Scientist: The target is a STAS/SEC14 domain-containing protein from Alteromonadales: MFSIHGEWKIEVCGNVVVQWFSGTWNEEAIIAYVKEFRAKTSPLKGSPWAIVSSFEDWEFGVPAIDKHIEEHCQWFKNNGCSKDCHIYTESAAKEMQLERLIPHTDASYERQVFTNAEDASTWLASHGFLIDGLSINRIANQ

The starting binder is an antibody Fv: VH: QVQLVQSGAEVKKPGSSVKVSCKASGGNFSFYAMHWVRQAPGQGLEWIGRIYPLFDKINYNQKFKGRATITADKSTSTAYMELSSLRSEDTAVYYCARGQRGRPFTLIYWGQGTLVTVSS VL: QIQLTQSPSSLSASVGDRVTITCSASSSIYYMYWYQQKPGKAPKAWIYYTDKLESGVPSRFSGSGSGTDYTLTISSLQPEDFATYYCQQPYDFPFTFGGGTKVEIK

The two are predicted to dock like this:
Amino acid sequence: MFSIHGEWKIEVCGNVVVQWFSGTWNEEAIIAYVKEFRAKTSPLKGSPWAIVSSFEDWEFGVPAIDKHIEEHCQWFKNNGCSKDCHIYTESAAKEMQLERLIPHTDASYERQVFTNAEDASTWLASHGFLIDGLSINRIANQ
Amino acid sequence: QVQLVQSGAEVKKPGSSVKVSCKASGGNFSFYAMHWVRQAPGQGLEWIGRIYPLFDKINYNQKFKGRATITADKSTSTAYMELSSLRSEDTAVYYCARGQRGRPFTLIYWGQGTLVTVSS
Amino acid sequence: QIQLTQSPSSLSASVGDRVTITCSASSSIYYMYWYQQKPGKAPKAWIYYTDKLESGVPSRFSGSGSGTDYTLTISSLQPEDFATYYCQQPYDFPFTFGGGTKVEIK
Repeated sequence: MFSIHGEWKIEVCGNVVVQWFSGTWNEEAIIAYVKEFRAKTSPLKGSPWAIVSSFEDWEFGVPAIDKHIEEHCQWFKNNGCSKDCHIYTESAAKEMQLERLIPHTDASYERQVFTNAEDASTWLASHGFLIDGLSINRIANQ
Repeated sequence: QVQLVQSGAEVKKPGSSVKVSCKASGGNFSFYAMHWVRQAPGQGLEWIGRIYPLFDKINYNQKFKGRATITADKSTSTAYMELSSLRSEDTAVYYCARGQRGRPFTLIYWGQGTLVTVSS
Repeated sequence: QIQLTQSPSSLSASVGDRVTITCSASSSIYYMYWYQQKPGKAPKAWIYYTDKLESGVPSRFSGSGSGTDYTLTISSLQPEDFATYYCQQPYDFPFTFGGGTKVEIK
């Protein structure tokens, strides 16, 4: 068993979950992250909620995490997540790994890709999910 | 452009401590892991540890067995590495190094190095 | 921890030669990073994700490998390639480097 390798931070801001991911991820990391995510989002059940995820510093994940990512994405889709914002740098390589694994838009869930937090915030506001457009950057700089 | 500027060379006696600083330019200090790597004369590279302020994480190479302390000051964009109980084999050039957005674990930016000489 | 064994420790070659440096990991990993270092200077990031060249790295450099066995290849050695090359794994703590390969031009 390896140590946890990969970094995350999860902040619940009203009905929007803001999270950051960084580095190279192993199976121990994804298991611990999923546990924390589900515990923190438990109070949101019963009404629609949204996710904003920064993958700007994601490097890669070992193949062993793919099944955990797929299962987790089905979980939050089935547990009230209606809008899911993914923020990337303009690098296509990391986007291809993560977007391959995450479920497509359907009637109750919509995923959208952005290259900055302001555009993600604007899109969420147009769907009734209000969050400060600079929360990712502001929180990280505290 | 990103620059990492380290404190100057030091000469230390065995048993003492040294604290090397690394000031980062370019903003967004908390988003980046700062790594410390050393190189003894004529030898290879050795990872000491890192600090990652956004995530409140610090990781150390076990070889240093609690002798290394890595800290950061966000208000001055400066990371520090302190090595205590110095021995002659700790004579080395000490580097800070940092990744970039998208590749935080690749050591793309390096400081100029700080020579620490441990002698009687 | 994951130990990286780099081979050879040094080599001499002529301009135009093909040079291959190997790095063996004590446990299976997914990617290898490589650094170039010239005397008196800090290392430079050179190859990431096994086979991706950093910006400004000449196309005569390539990387390959998987599992425990990784290589850096210079297809046609040039005078400016004279340096020490280090492999590095970012997979598990502590991060580790290979012992280095010093490349000298005859």

Where do they meet?

Colleague: Mainly around target Phe2 to Lys9, Ser22 to Thr24, and an acidic stretch from Glu56 to Pro63, with some contact near the C-terminus. Binder residues carry HC or LC for heavy or light chain, target residues have no prefix, and numbering is sequential along each chain. All structures and outcomes here are model predictions, so experiments might show something different.

Scientist: Is binding weaker or stronger with HC P104V, in CDR-H3?

Colleague: Weaker, by prediction. HC Pro104 rests against Asp57 and Glu59, while the valine mutant cannot be placed reliably. Proline's ring restricts the backbone, which may hold the loop in a shape that suits this acidic stretch.

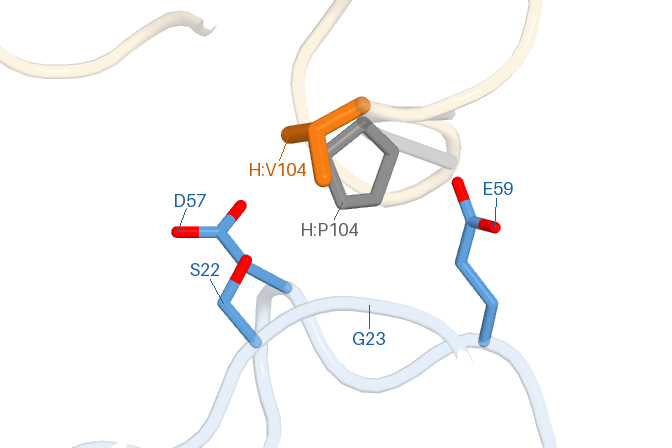
HC P104V near target Asp57 and Glu59, with the old side chain gray, the new one orange and target residues blue. These views use one predicted model apiece and draw its polar contacts as dashes; the text goes by what most predictions agree on, which may be fewer bonds.

Scientist: Which way does HC F55N, in CDR-H2, shift affinity?

Colleague: Downward; predicted affinity drops sharply. HC Phe55 lies across Glu7, Trp8, Lys9 and Ser22. The mutant's pose is uncertain, but a small polar amide probably cannot cover these strands as the ring does.

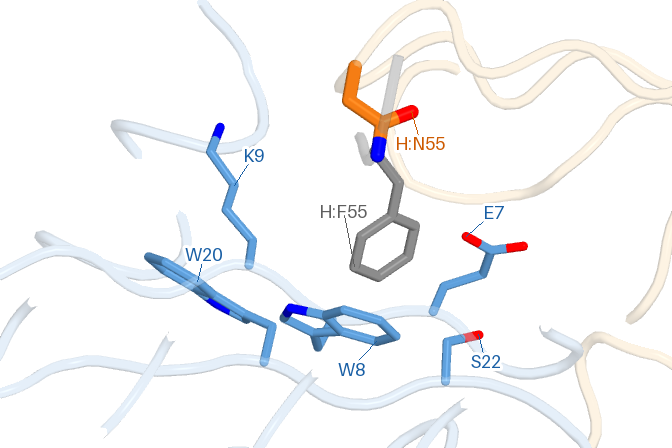
HC F55N, laid onto the earlier pose, with target Glu7, Trp8, Lys9, Trp20 and Ser22.

Scientist: Should the HC P104G mutant keep, gain or lose binding?

Colleague: It is expected to lose binding. No dependable pose shows what becomes of the packing on Asp57 and Glu59. Glycine is flexible and valine is branched, yet both fall short, suggesting that the proline ring itself matters.

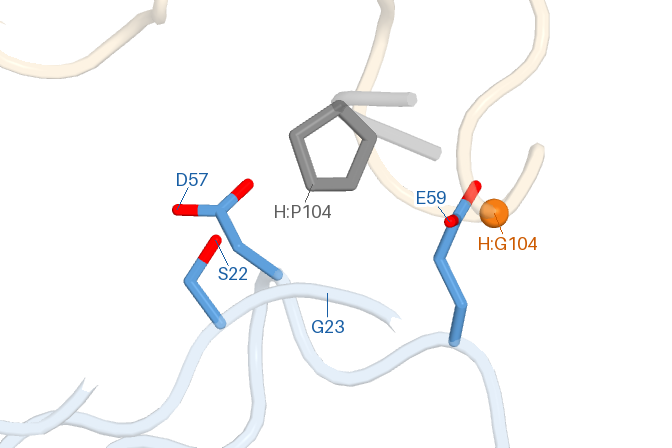
HC P104G, laid onto the earlier pose, near target Asp57 and Glu59.

Scientist: Weaker or stronger with LC Y30A, in CDR-L1?

Colleague: Weaker in the model. LC Tyr30 leans on Val62 and Pro63. A methyl group is probably too short to reach that nonpolar patch, though the mutant's placement is unresolved.

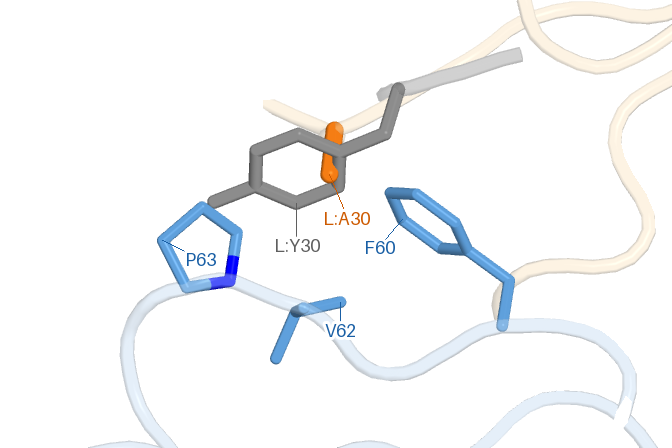
LC Y30A with target Phe60, Val62 and Pro63.

Scientist: Predict the direction for HC G102S, in CDR-H3.

Colleague: Steeply downward in computed affinity, so the starting design remains the incumbent. The backbone of HC Gly102 hydrogen-bonds to Glu56 and Asp57. Serine yields no trustworthy pose; I infer that its side chain crowds this close approach or disfavors the backbone shape it requires.

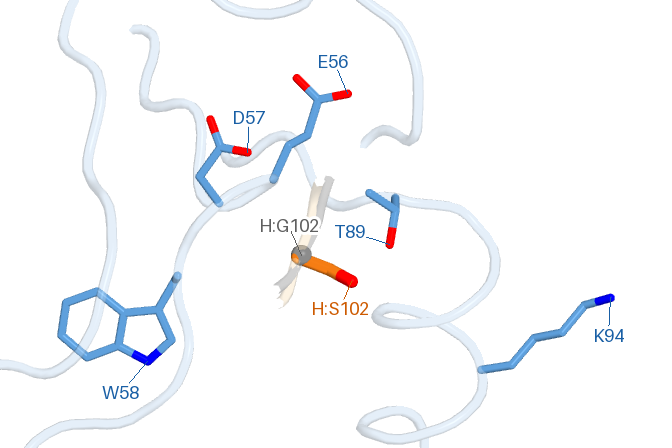
HC G102S near target Glu56, Asp57 and Trp58.

Scientist: Does HC L54F, in CDR-H2, keep, gain or lose binding?

Colleague: A large gain is predicted, and this mutant becomes the incumbent. The leucine touches Ala140, whereas the phenylalanine settles against Lys9 and Trp20 and makes a backbone hydrogen bond to Lys9. A broad ring plausibly suits tryptophan's indole and lysine's hydrocarbon stem. Elsewhere, HC Asn28 picks up Gln142 and HC Phe31 leaves Ala140.

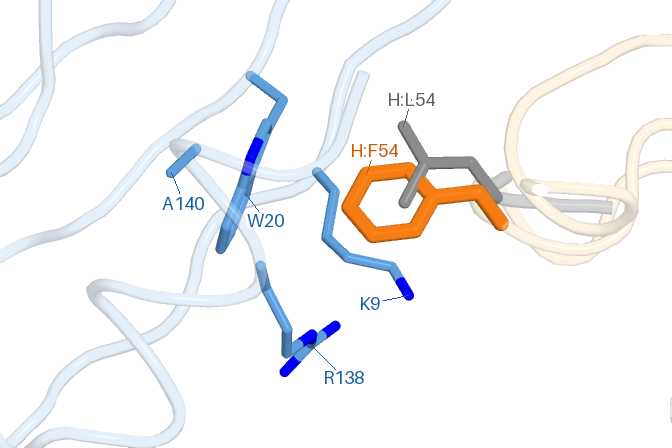
HC L54F with target Lys9, Trp20, Arg138 and Ala140.

Scientist: Is the binder weaker or stronger with LC S28W, in CDR-L1?

Colleague: Neither; predicted binding is about the same, so serine stays. It only grazes Phe2, and tryptophan finds no lasting partner, while HC Asn28 loses its packing on Gln142. Extra bulk at this edge seems to have little to rest on.

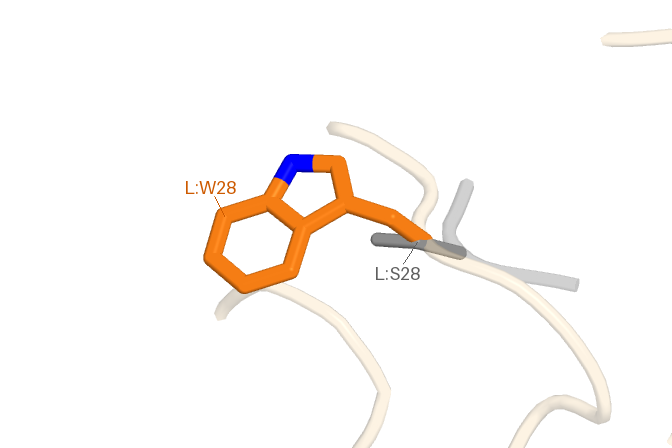
LC S28W, with no target residue close enough to be drawn.

Scientist: Which way does LC P90N, in CDR-L3, move affinity?

Colleague: Upward, the model predicts, and the change is carried forward. In the incumbent, LC Pro90 merely brushes Thr24; asparagine makes a backbone hydrogen bond to His5. Proline has such a bond in the starting design, so a freer backbone may be helping the loop recover it.

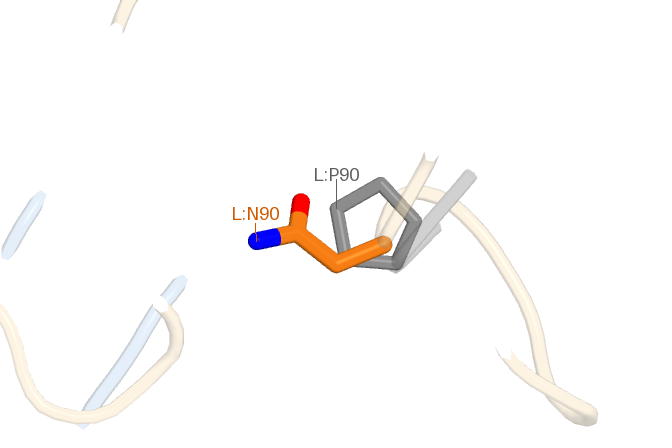
LC P90N, with no target residue within drawing distance.

Scientist: Is HC P104R expected to keep, gain or lose binding?

Colleague: It is expected to lose a great deal. Arginine retains proline's packing on Asp57 and adds a salt bridge there, a backbone hydrogen bond to Glu59 and a hydrogen bond to Gln142. HC Lys57 also gains packing on Glu7. However, proline's packing on Glu59 goes, as does the backbone bond from HC Phe105 to Glu59. Taken with valine and glycine, this suggests that loop shape outweighs matching charges here.

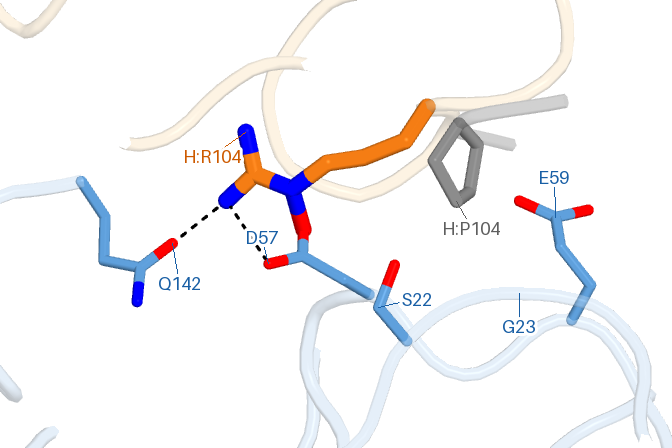
HC P104R near target Asp57, Glu59 and Gln142.

Scientist: Weaker or stronger with HC F31Y, in CDR-H1?

Colleague: Neither, as modelled, and the incumbent stands. Phenylalanine sits against Arg138 and Gln142, while tyrosine just skims Arg138. The contacts don't explain why that reduction costs nothing evident.

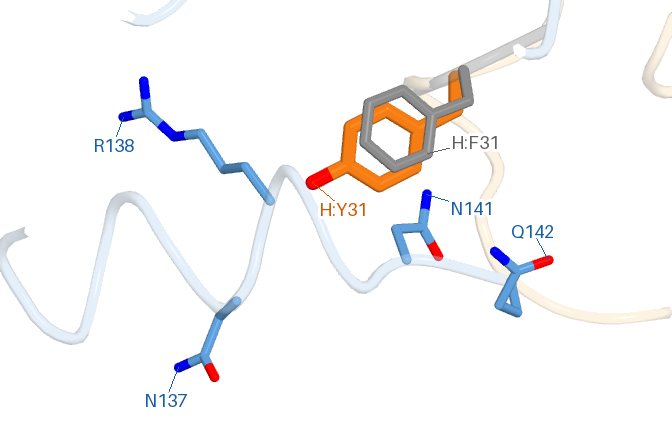
HC F31Y near target Arg138, Asn141 and Gln142.

Scientist: In which direction does LC F95Y, in CDR-L3, shift affinity?

Colleague: Upward; computed affinity rises, making this the new incumbent. Phenylalanine hardly reaches His5, but tyrosine both packs against it and hydrogen-bonds to it. The hydroxyl plausibly gives histidine's polar ring a partner. HC Phe105 also gains packing on Glu7 and Ser22, and LC Tyr31 a hydrogen bond to Thr24, so the benefit may be spread across both chains.

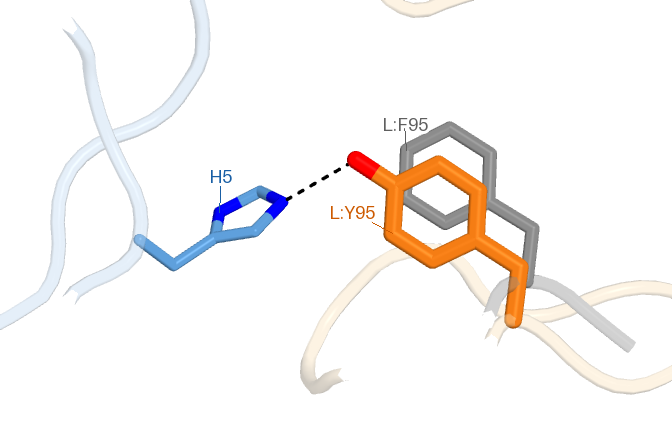
LC F95Y with target His5.

Scientist: Does the reversion HC F54L keep, gain or lose binding?

Colleague: It is predicted to lose binding, so phenylalanine stays. Leucine still meets Trp20 but gives up the packing and backbone bond with Lys9. The salt bridge from HC Asp56 to Lys9 also disappears, along with the contact between HC Phe105 and Glu7. That supports the idea that the ring helps seat CDR-H2 around Lys9.

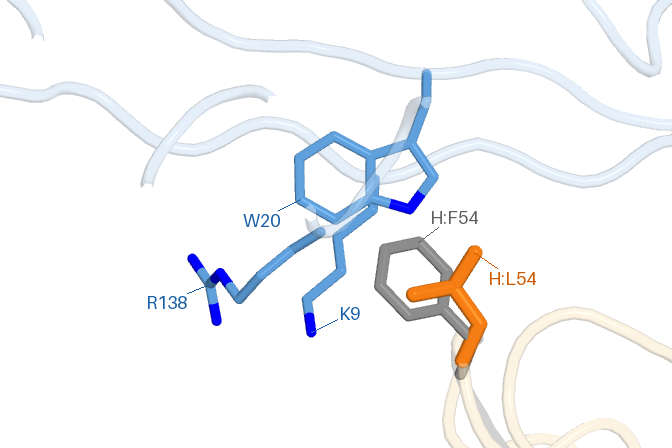
HC F54L with target Lys9, Trp20 and Arg138.

Scientist: Is LC F93Y, in CDR-L3, weaker or stronger?

Colleague: Neither, by prediction, and it is not adopted. Either ring lies against His5, but this hydroxyl adds no bond to the target. HC Asn28 loses its packing on Gln142, HC Asp56 its salt bridge to Lys9, and LC Asp92 a hydrogen bond to Ser3. Why these losses matter so little is unclear.

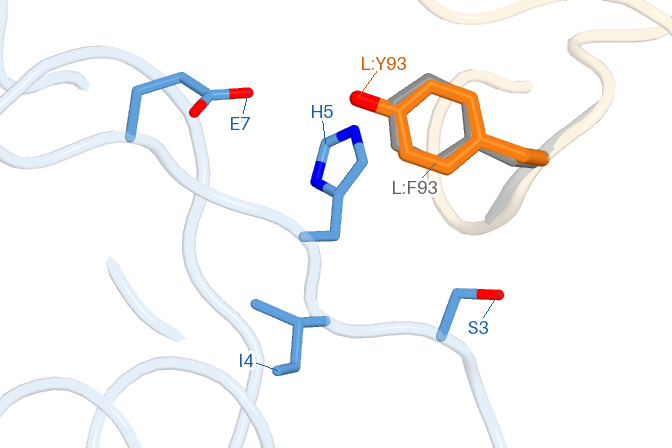
LC F93Y near target Ser3, His5 and Glu7.

Scientist: Which way does HC F31Y shift affinity now that LC Tyr95 is present?

Colleague: In neither direction; expected affinity is about unchanged, and phenylalanine remains. Tyrosine now keeps the Gln142 contact and trades packing on Arg138 for a hydrogen bond to its backbone, apparently an even exchange.

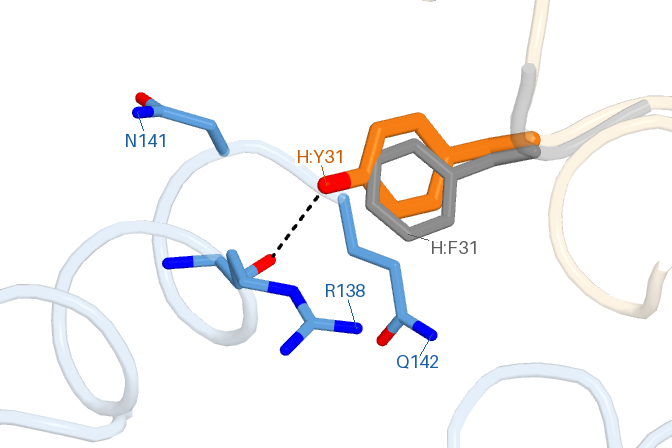
HC F31Y with target Arg138, Asn141 and Gln142.

Scientist: Should LC Y31M, in CDR-L1, keep, gain or lose binding?

Colleague: It is expected to keep it, without displacing the incumbent. Tyrosine touches and hydrogen-bonds to Thr24, whereas methionine lies against Phe60. The nonpolar contact may offset what is given up.

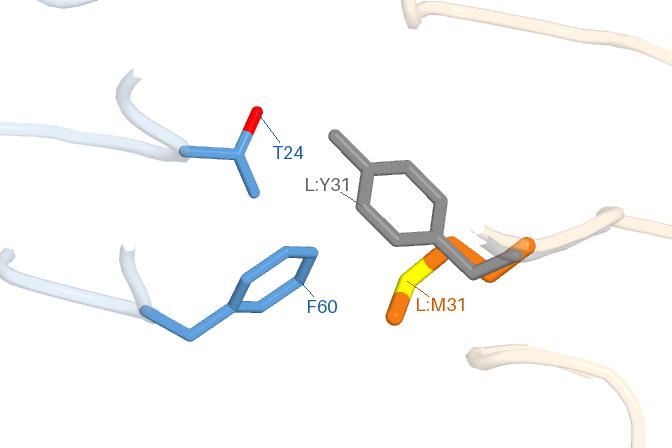
LC Y31M with target Thr24 and Phe60.

Scientist: Which design comes out best overall?

Colleague: The one with HC L54F and LC P90N/F95Y. It is predicted to bind far better than the start, with a confidently modelled interface: VH: QVQLVQSGAEVKKPGSSVKVSCKASGGNFSFYAMHWVRQAPGQGLEWIGRIYPFFDKINYNQKFKGRATITADKSTSTAYMELSSLRSEDTAVYYCARGQRGRPFTLIYWGQGTLVTVSS VL: QIQLTQSPSSLSASVGDRVTITCSASSSIYYMYWYQQKPGKAPKAWIYYTDKLESGVPSRFSGSGSGTDYTLTISSLQPEDFATYYCQQNYDFPYTFGGGTKVEIK

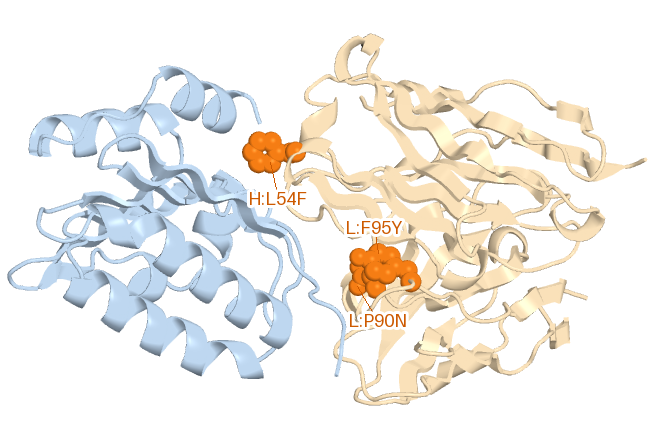
The final complex, with the target pale blue, the binder pale orange, and the side chains from HC L54F and LC P90N/F95Y as orange spheres.

Scientist: What does this target want from a binder?

Colleague: The predictions favor aromatic rings at HC 54 and 55 over the strands bearing Lys9 and Trp20. Beside them, HC Arg50 and HC Lys57 pair with Glu7, and HC Asp56 with Lys9. Around His5, they favor LC Asn90 for its backbone bond and LC Tyr95 for a ring that also hydrogen-bonds. Along the acidic stretch, HC Arg101 supplies positive charge while HC Gly102 and HC Pro104 appear to supply shape, and LC Tyr30 covers Pro63.

They argue against replacing that glycine or proline, even to add a salt bridge, and against smaller side chains at HC 54, HC 55 or LC 30. Bulk at LC 28, methionine at LC 31 and hydroxyls at HC 31 or LC 93 are tolerated but bring no predicted gain.